# A minibinder on the strands of a glyoxalase

The starting design is a 64-residue minibinder modelled against a glyoxalase from Solirubrobacterales.

Target: MTVFPCLKISSRDLLRFYQEAFGLRLVAVFPPEGEEVDHAQLRLGDGAIMCGTRGATEQPLGATLTYWVLPDAAAVDALYARAIAAGATSVREPYVPDYGGRECGLADPDGNGWSFGTYAGEPG

Starting binder: GEYPALVVDEDGEELYVTIYDEDEDDPYEYWETEYLFYNEDTGKYIKVTAMKIEDTLYLTPEPV

Backbone model:
Amino acid sequence: MTVFPCLKISSRDLLRFYQEAFGLRLVAVFPPEGEEVDHAQLRLGDGAIMCGTRGATEQPLGATLTYWVLPDAAAVDALYARAIAAGATSVREPYVPDYGGRECGLADPDGNGWSFGTYAGEPG
Amino acid sequence: GEYPALVVDEDGEELYVTIYDEDEDDPYEYWETEYLFYNEDTGKYIKVTAMKIEDTLYLTPEPV
């Protein structure tokens, strides 16, 4: 079973931002050019998002928070620094949570939250 | 109608494709199909699963 977070974005410029700030890879976009994005898909590792400026993504801007698992604390710190340099907003600087590991929080230019951490969830 | 799109393979190679939907005037349409596109610049095929749900087109590229 697969789940795709669906983000409302304000413009096509967010596709470039996600690639530069968070290292996501754009795998598809329709239409390929122009102002509006009806559908785009971006991936990082085994995770992916879908996004668009219109269509099935009718939620308000900035309404989404996602949590992404990175392999170690160095990866969290490196992504945080990269994202800040690319224009992300800091929500929480990298820190050691009560359970150990590493975590940070960022916001994209549209106000969506992006959490990156080393906690990989509980076994079922 | 015609639905031009950009897809990107695992190696980062871009391919512009066109997806056709002859039944697009149906507000409740739902279909899924697979395309096999040839990229003349790389000499490789890319498989694209296209899914249309109402007025939205979803594209998933995969290596062959």
């Amino acid at each position: 079973m697969t789940v795709f977070p669906c983000l409302k974005i304000s413009s096509r410029d967010l596709l470039r931002f996600y690639q530069e700030a968070f290292g996501l890879r754009l795998v598809a976009v329709f239409p390929p050019e122009g102002e509006e994005v009806d559908h785009a898909q971006l991936r990082l590792g085994d995770g992916a998002i879908m996004c668009g400026t219109r269509g099935a993504t009718e939620q308000p801007l900035g309404a989404t928070l996602t949590y992404w698992v990175l392999p170690d604390a160095a990866a969290v710190d490196a992504l945080y620094a990269r994202a800040i340099a690319a224009g992300a907003t800091s929500v929480r600087e990298p820190y050691v949570p009560d359970y150990g590991g590493r975590e940070c929080g960022l916001a994209d230019p549209d106000g969506n939250g992006w959490s990156f951490g080393t906690y990989a969830g509980e076994p079922g | 109608g015609e639905y031009p799109a950009l897809v990107v393979d695992e190696d980062g190679e871009e391919l512009y494709v066109t997806i056709y939907d002859e039944d697009e005037d149906d507000p409740y349409e739902y279909w899924e199909t697979e395309y096999l596109f040839y990229n003349e610049d790389t000499g490789k095929y890319i498989k694209v699963t296209a899914m249309k749900i109402e007025d939205t087109l979803y594209l998933t590229p995969e290596p062959v």

Binder strand 1 pairs with a target strand, Leu6 and Val8 making backbone hydrogen bonds to target Val29 and Val27. Binder Tyr3, Ala5 and Leu57 gather around target Phe30, while Pro4 and Tyr16 meet target Pro32. On binder strand 5, Tyr58 rests against target His39 and Met50.

All structures and binding outcomes here come from computation, not measurement. Each design is compared with the parent sequence, the best found up to that point.

## Leu6→His and Glu10→Leu

Leu6 lies against target Val29 and Pro32, while Glu10, in a loop, grazes target Arg25. The predicted call on this pair is far worse. No reliable pose emerges to explain the loss, and the starting design is retained.

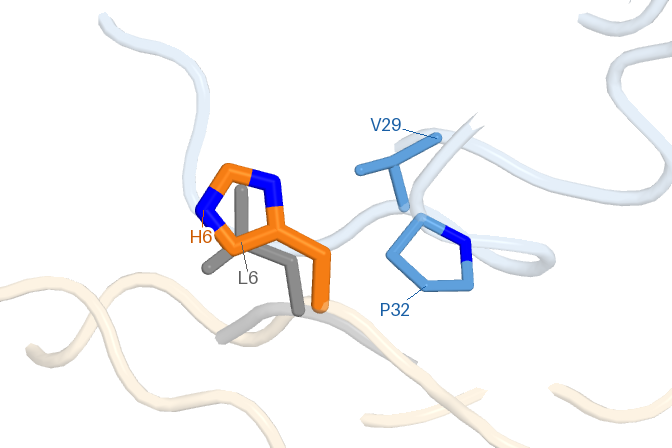
Leu6→His overlaid on the parent's pose near target Val29 and Pro32, with the old side chain gray, the new one orange and target residues blue. Each close-up shows one of several predicted models, with close polar atoms joined by dashes; some don't hold up in repeat predictions, and the text doesn't count them.

## Thr56→Gln and Thr60→Asn

These strand 5 threonines only brush target Ala56 and Gln41, respectively. The changes are annotated as affinity-enhancing in the model, and both enter the parent sequence.

Gln56 hydrogen-bonds to the backbone of target Asp38, and Asn60 to target Gln41 and Arg43. Binder Leu59 gains packing against target His39, and Pro61 a backbone hydrogen bond to target Arg43. The amides probably reach partners that threonine cannot.

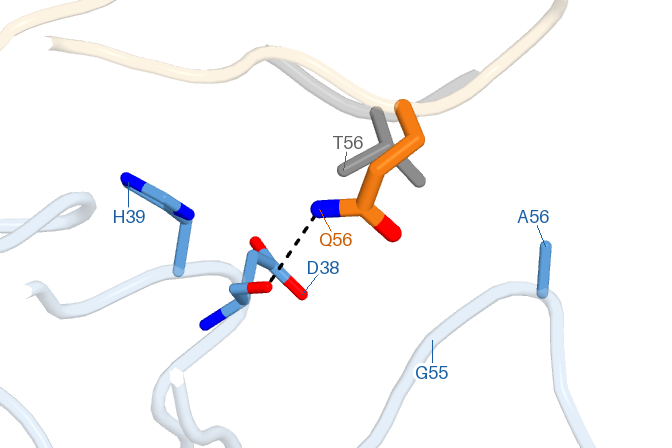
Thr56→Gln beside target Asp38, His39, Gly55 and Ala56.

## Tyr3→Ile and Tyr58→Phe

Tyr3 contacts target Phe30, and Tyr58 target His39 and Met50. In the prediction, this variant looks like a worse binder than the parent sequence and is dropped.

Both replacements keep those partners, but binder Gln56 loses its bond to target Asp38, and Leu59 shifts its packing from target His39 to Phe30. Strand 5 may be less well seated, through either change.

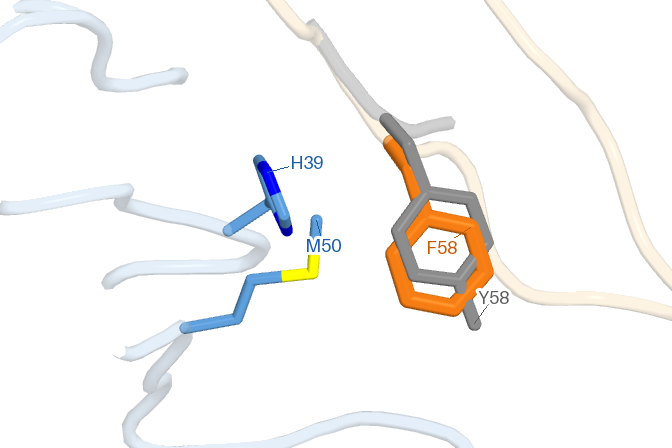
Tyr58→Phe with target His39 and Met50.

## Pro4→Arg and Leu57→Thr

Pro4 sits against target Pro32, and Leu57 against target Phe30. As far as predicted binding goes, the pair is detrimental and is not kept.

Arg4 still meets Pro32 and adds a salt bridge to target Glu33, but Thr57 scarcely reaches target Phe30 and His39. The lost hydrophobic packing plausibly outweighs the new charge pair.

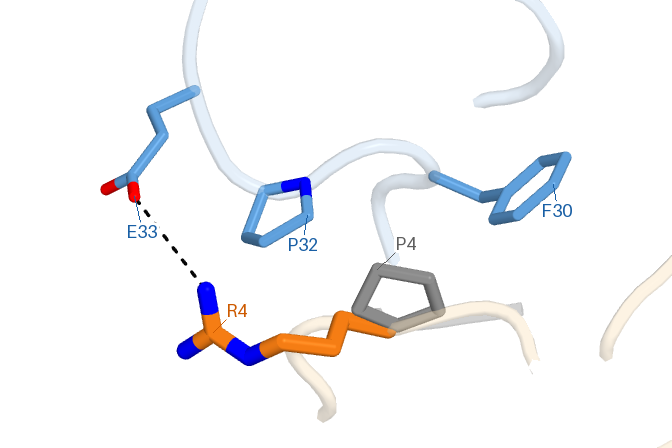
Pro4→Arg near target Phe30, Pro32 and Glu33.

## Tyr3→Ile and Tyr16→Glu

Tyr3 leans on target Phe30, and Tyr16, from strand 2, on target Pro32. With these changes the binder is expected to hold the target more loosely, so the parent sequence stands.

Ile3 retains its contact, but Glu16 hardly meets Pro32. Binder Asp55 and Leu59 gain packing against target Ala56 and Phe30, respectively. Aromatic rings stack well on proline, so losing Tyr16 may matter, although Ile3 could also contribute.

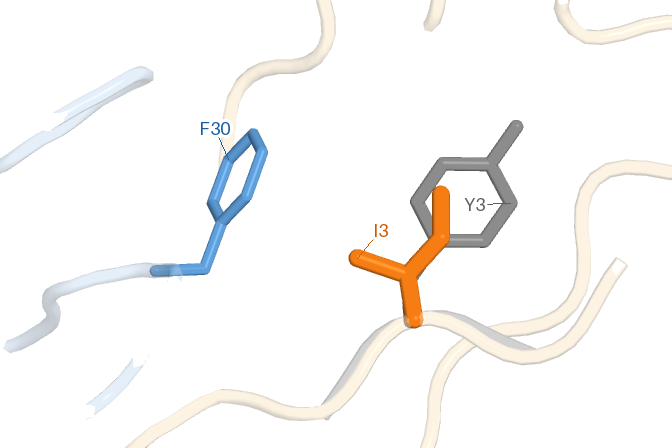
Tyr3→Ile beside target Phe30.

## Tyr58→Arg and Asn60→Met

Tyr58 covers target His39 and Met50, and Asn60 hydrogen-bonds to target Gln41 and Arg43. The computed call is worse, and neither change is kept.

Arg58 holds only His39, and Met60 merely skims Gln41. The bonds from binder Gln56 to target Asp38 and from Pro61 to target Arg43 also disappear. Strand 5 seems to suffer from losing both ring packing and polar bonds that methionine cannot replace.

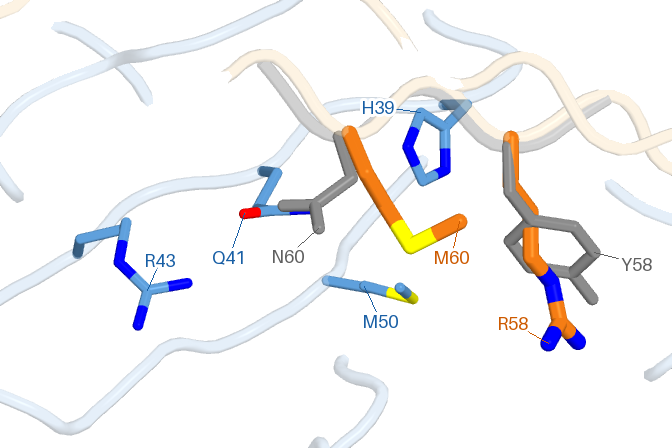
Tyr58→Arg and Asn60→Met with target His39, Gln41, Arg43 and Met50.

## Pro4→Met and Leu6→Met

Both original residues touch target Pro32, and Leu6 also meets target Val29. The predicted annotation is roughly affinity-neutral, leaving the parent sequence in place.

Met4 contacts Pro32, while Met6 lets it go but preserves the packing and backbone bond with Val29. Both positions appear able to accommodate a flexible side chain.

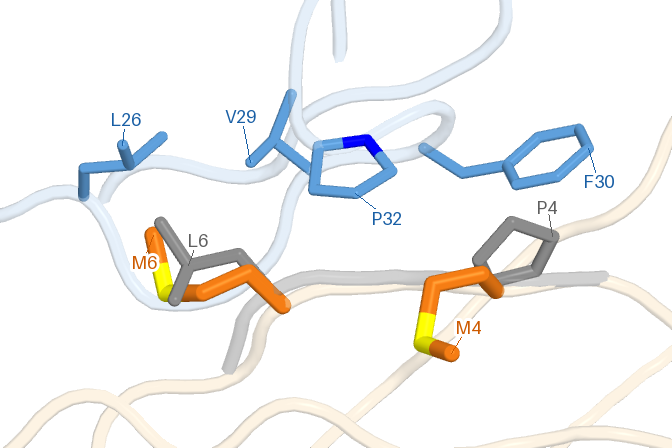
Leu6→Met and Pro4→Met with target Leu26, Val29, Phe30 and Pro32.

## Ala5→Lys and Leu57→Val

Ala5 and Leu57 both adjoin target Phe30. As modelled, the variant looks like a far worse binder than the parent sequence and is discarded.

It has no dependable placement on the target. Lysine may crowd a nonpolar spot suited to alanine, and valine may fall short of the ring, but both ideas are conjecture.

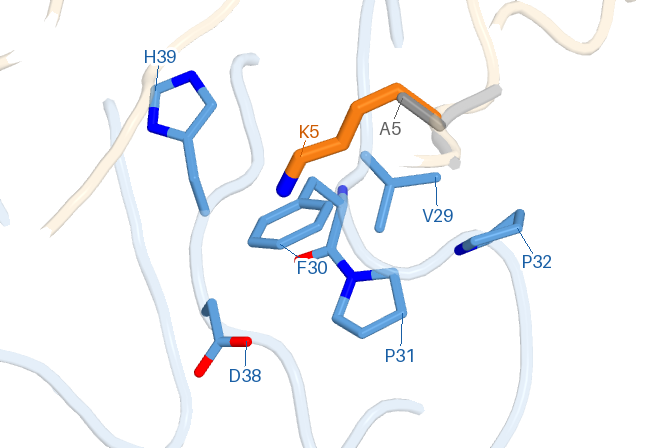
Ala5→Lys overlaid on the parent's pose, with target Val29, Phe30, Pro31, Pro32, Asp38 and His39.

## Pro4→Leu and Gln56→Asn

Pro4 contacts target Pro32, and Gln56 bonds to the backbone of target Asp38. For modelled binding, these changes are detrimental and are left behind.

Leu4 maintains the proline contact. Asn56 turns to target Ala56, packing there and bonding to its backbone, while binder Pro61 loses its bond to target Arg43. The shorter amide may be unable to span the distance to Asp38, though Leu4 could share the cost.

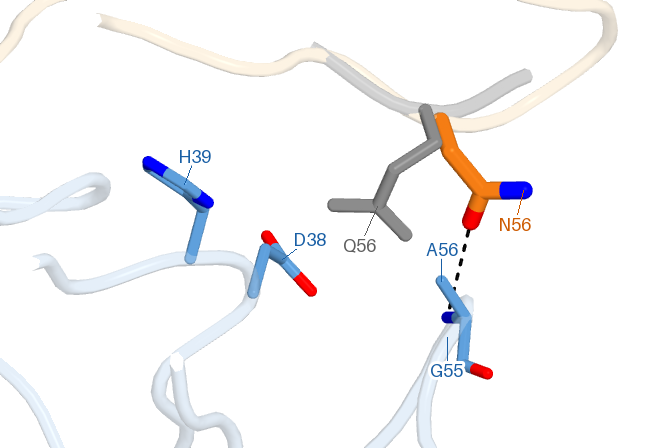
Gln56→Asn among target Asp38, His39, Gly55 and Ala56.

## Pro4→Leu and Asp9→Ala

Pro4 rests on target Pro32, and the backbone of Asp9 hydrogen-bonds to target Arg25. This design is predicted to bind more loosely and is set aside.

Leu4 and Ala9 preserve both interactions, so the contacts do not explain the decline.

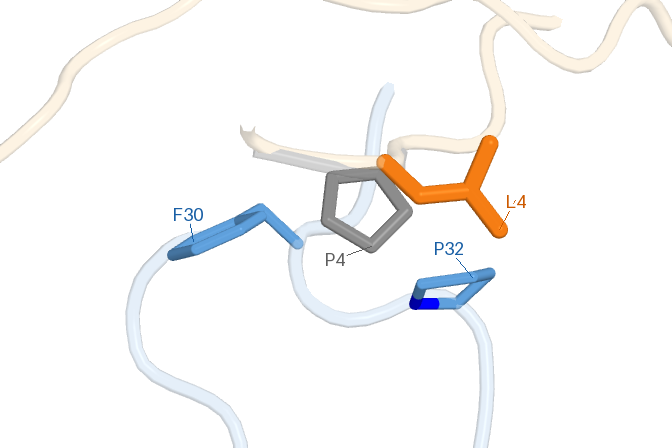
Pro4→Leu near target Phe30 and Pro32.

## Tyr3→Met and Leu59→Arg

Tyr3 touches target Phe30. Leu59 lies against target Ala28 and His39, its backbone bonding to target His39 and Gln41. The predicted call is far worse, and the parent sequence stays.

The variant's position is too uncertain for contacts to be read. Arginine might force a charge into a snug, partly nonpolar site, but its effect is not separated from that of Met3.

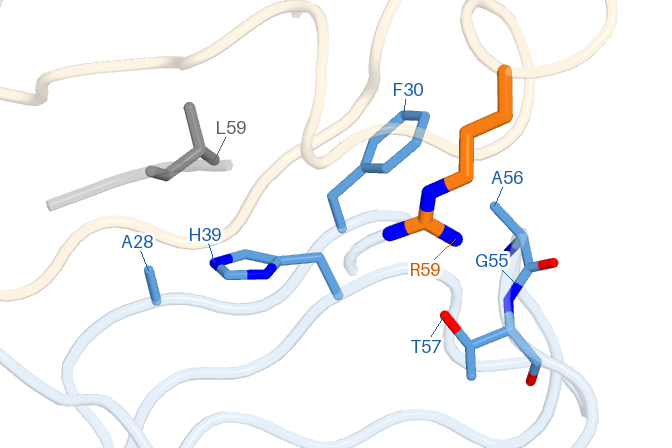
Leu59→Arg overlaid on the parent's pose, with target Ala28, Phe30, His39, Gly55, Ala56 and Thr57.

## Tyr3→Pro and Asp9→Asn

Toward opposite ends of strand 1, Tyr3 meets target Phe30 and the Asp9 backbone bonds to target Arg25. The computed annotation is strongly affinity-reducing, and both changes are rejected.

No trustworthy complex is obtained. Proline removes the aromatic ring and a backbone hydrogen-bond donor, which could unsettle the strand. Losing the charge of Asp9 near Arg25 may also count.

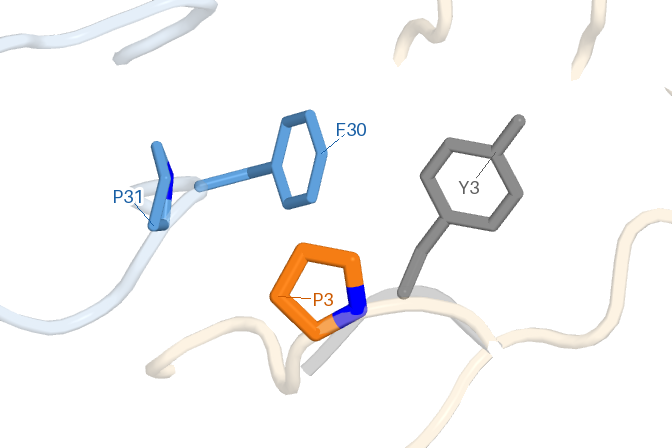
Tyr3→Pro overlaid on the parent's pose beside target Phe30 and Pro31.

## Pro4→Val and Leu6→Lys

Pro4 and Leu6 share target Pro32, and Leu6 also pairs with target Val29. In the model, this variant looks like a better binder than the parent sequence, which it replaces.

Val4 only grazes target Phe30, Pro31 and Pro32. Lys6 keeps the packing and backbone bond with Val29, and binder Tyr16 gains packing and a hydrogen bond with target Glu33. The benefit may come from a better fit to this loop, or from placing positive charge near its glutamate.

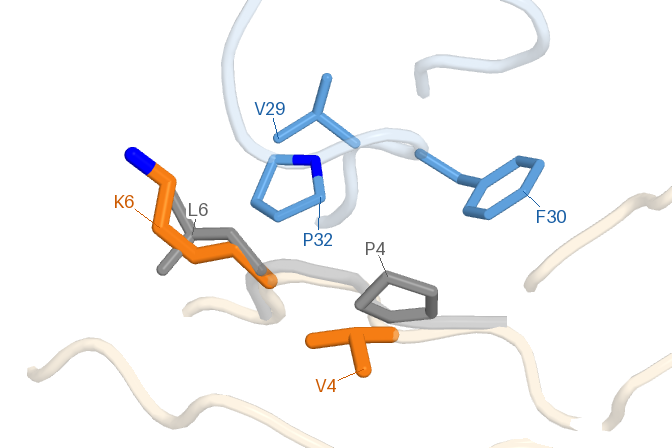
Leu6→Lys and Pro4→Val with target Val29, Phe30 and Pro32.

## Glu10→Ile and Tyr16→Val

Glu10 lightly touches target Arg25, while Tyr16 now lies against target Pro32 and Glu33 and hydrogen-bonds to the latter. As far as expected binding goes, the pair is highly detrimental and is not adopted.

Neither replacement keeps a lasting contact, although binder Val4 settles against Pro32. Loss of the tyrosine's ring and hydroxyl is the likelier cause, but Ile10 is not cleared.

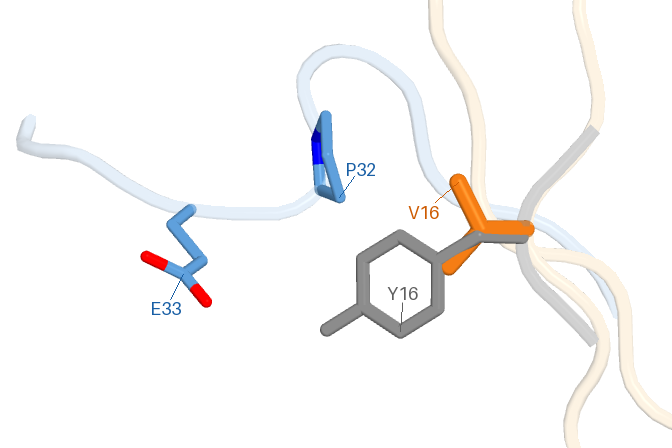
Tyr16→Val with target Pro32 and Glu33.

## Val8→Trp and Asn60→Asp

Val8 contacts target Leu26 and Val27, and Asn60 at this stage bonds only to target Gln41. With these changes the binder is predicted to hold the target more tightly, and both join the parent sequence.

Trp8 spreads across target Leu26 through Val29 and retains the backbone bond to Val27. Asp60 keeps Gln41 and forms a salt bridge with target Arg43. Binder Lys6 gains a salt bridge to target Glu33, while Asp9 loses its bond to target Arg25. Broader hydrophobic cover and matched charges could each contribute.

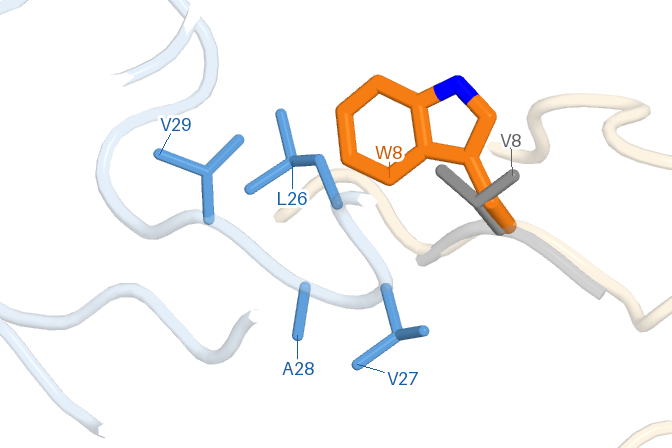
Val8→Trp along target Leu26, Val27, Ala28 and Val29.

## Val4→Leu and Leu59→Phe

Val4 skims target Phe30 through Pro32. Leu59 rests on target His39 and makes backbone bonds to it and to target Gln41. The modelled call is far worse, so neither change survives.

Leu4 packs against Pro32, and Phe59 adds Phe30 to the existing partners. These contacts offer no explanation, though strain from the extra bulk is possible.

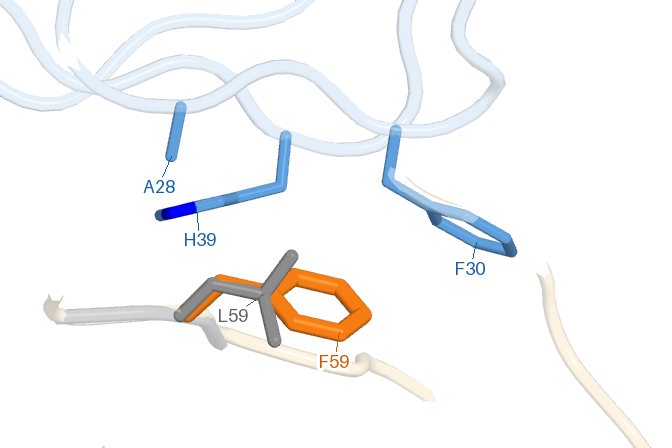
Leu59→Phe among target Ala28, Phe30 and His39.

## The resulting binder

The best design carries Pro4→Val, Leu6→Lys, Val8→Trp, Thr56→Gln and Thr60→Asp, the last by way of asparagine. It is predicted to bind far better than the start, with a confidently modelled interface.

Final binder: GEYVAKVWDEDGEELYVTIYDEDEDDPYEYWETEYLFYNEDTGKYIKVTAMKIEDQLYLDPEPV

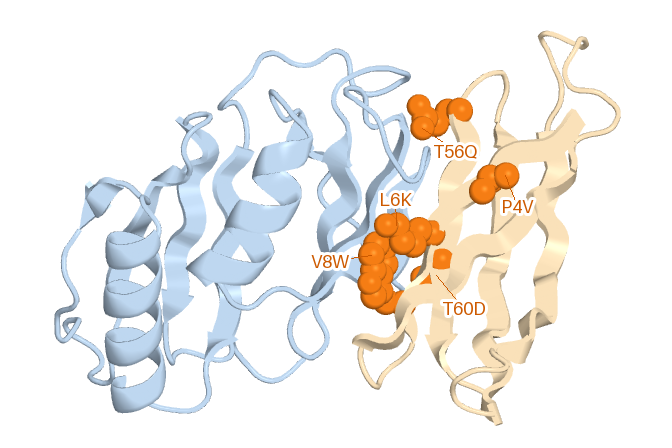
The final complex, with the target pale blue, the binder pale orange and side chains that differ from the start as orange spheres.

## What this target wants

The predictions favor two binder strands anchored by backbone hydrogen bonds, from positions 6 and 8 to target Val29 and Val27, and from position 59 to target His39 and Gln41. Because every design changes two residues, individual side-chain preferences are inferences.

Around strand 1, they favor a broad aromatic at 8 over target Leu26 through Val29, with lysine at 6 and tyrosine at 16 facing target Pro32 and Glu33. Target Phe30 is best served by binder Tyr3, a small Ala5 and a hydrophobic Leu57.

On strand 5, they favor glutamine at 56 to reach the target backbone, tyrosine at 58 against target His39 and Met50, leucine at 59, and a hydrogen-bond acceptor at 60 for target Gln41 and Arg43, with aspartate also matching the arginine's charge.

The predictions disfavor designs that replace these tyrosines, shorten 56 or 57, enlarge 5 or 59, place leucine at 4, or remove the acids at 9 and 10. An added contact does not by itself ensure better predicted binding.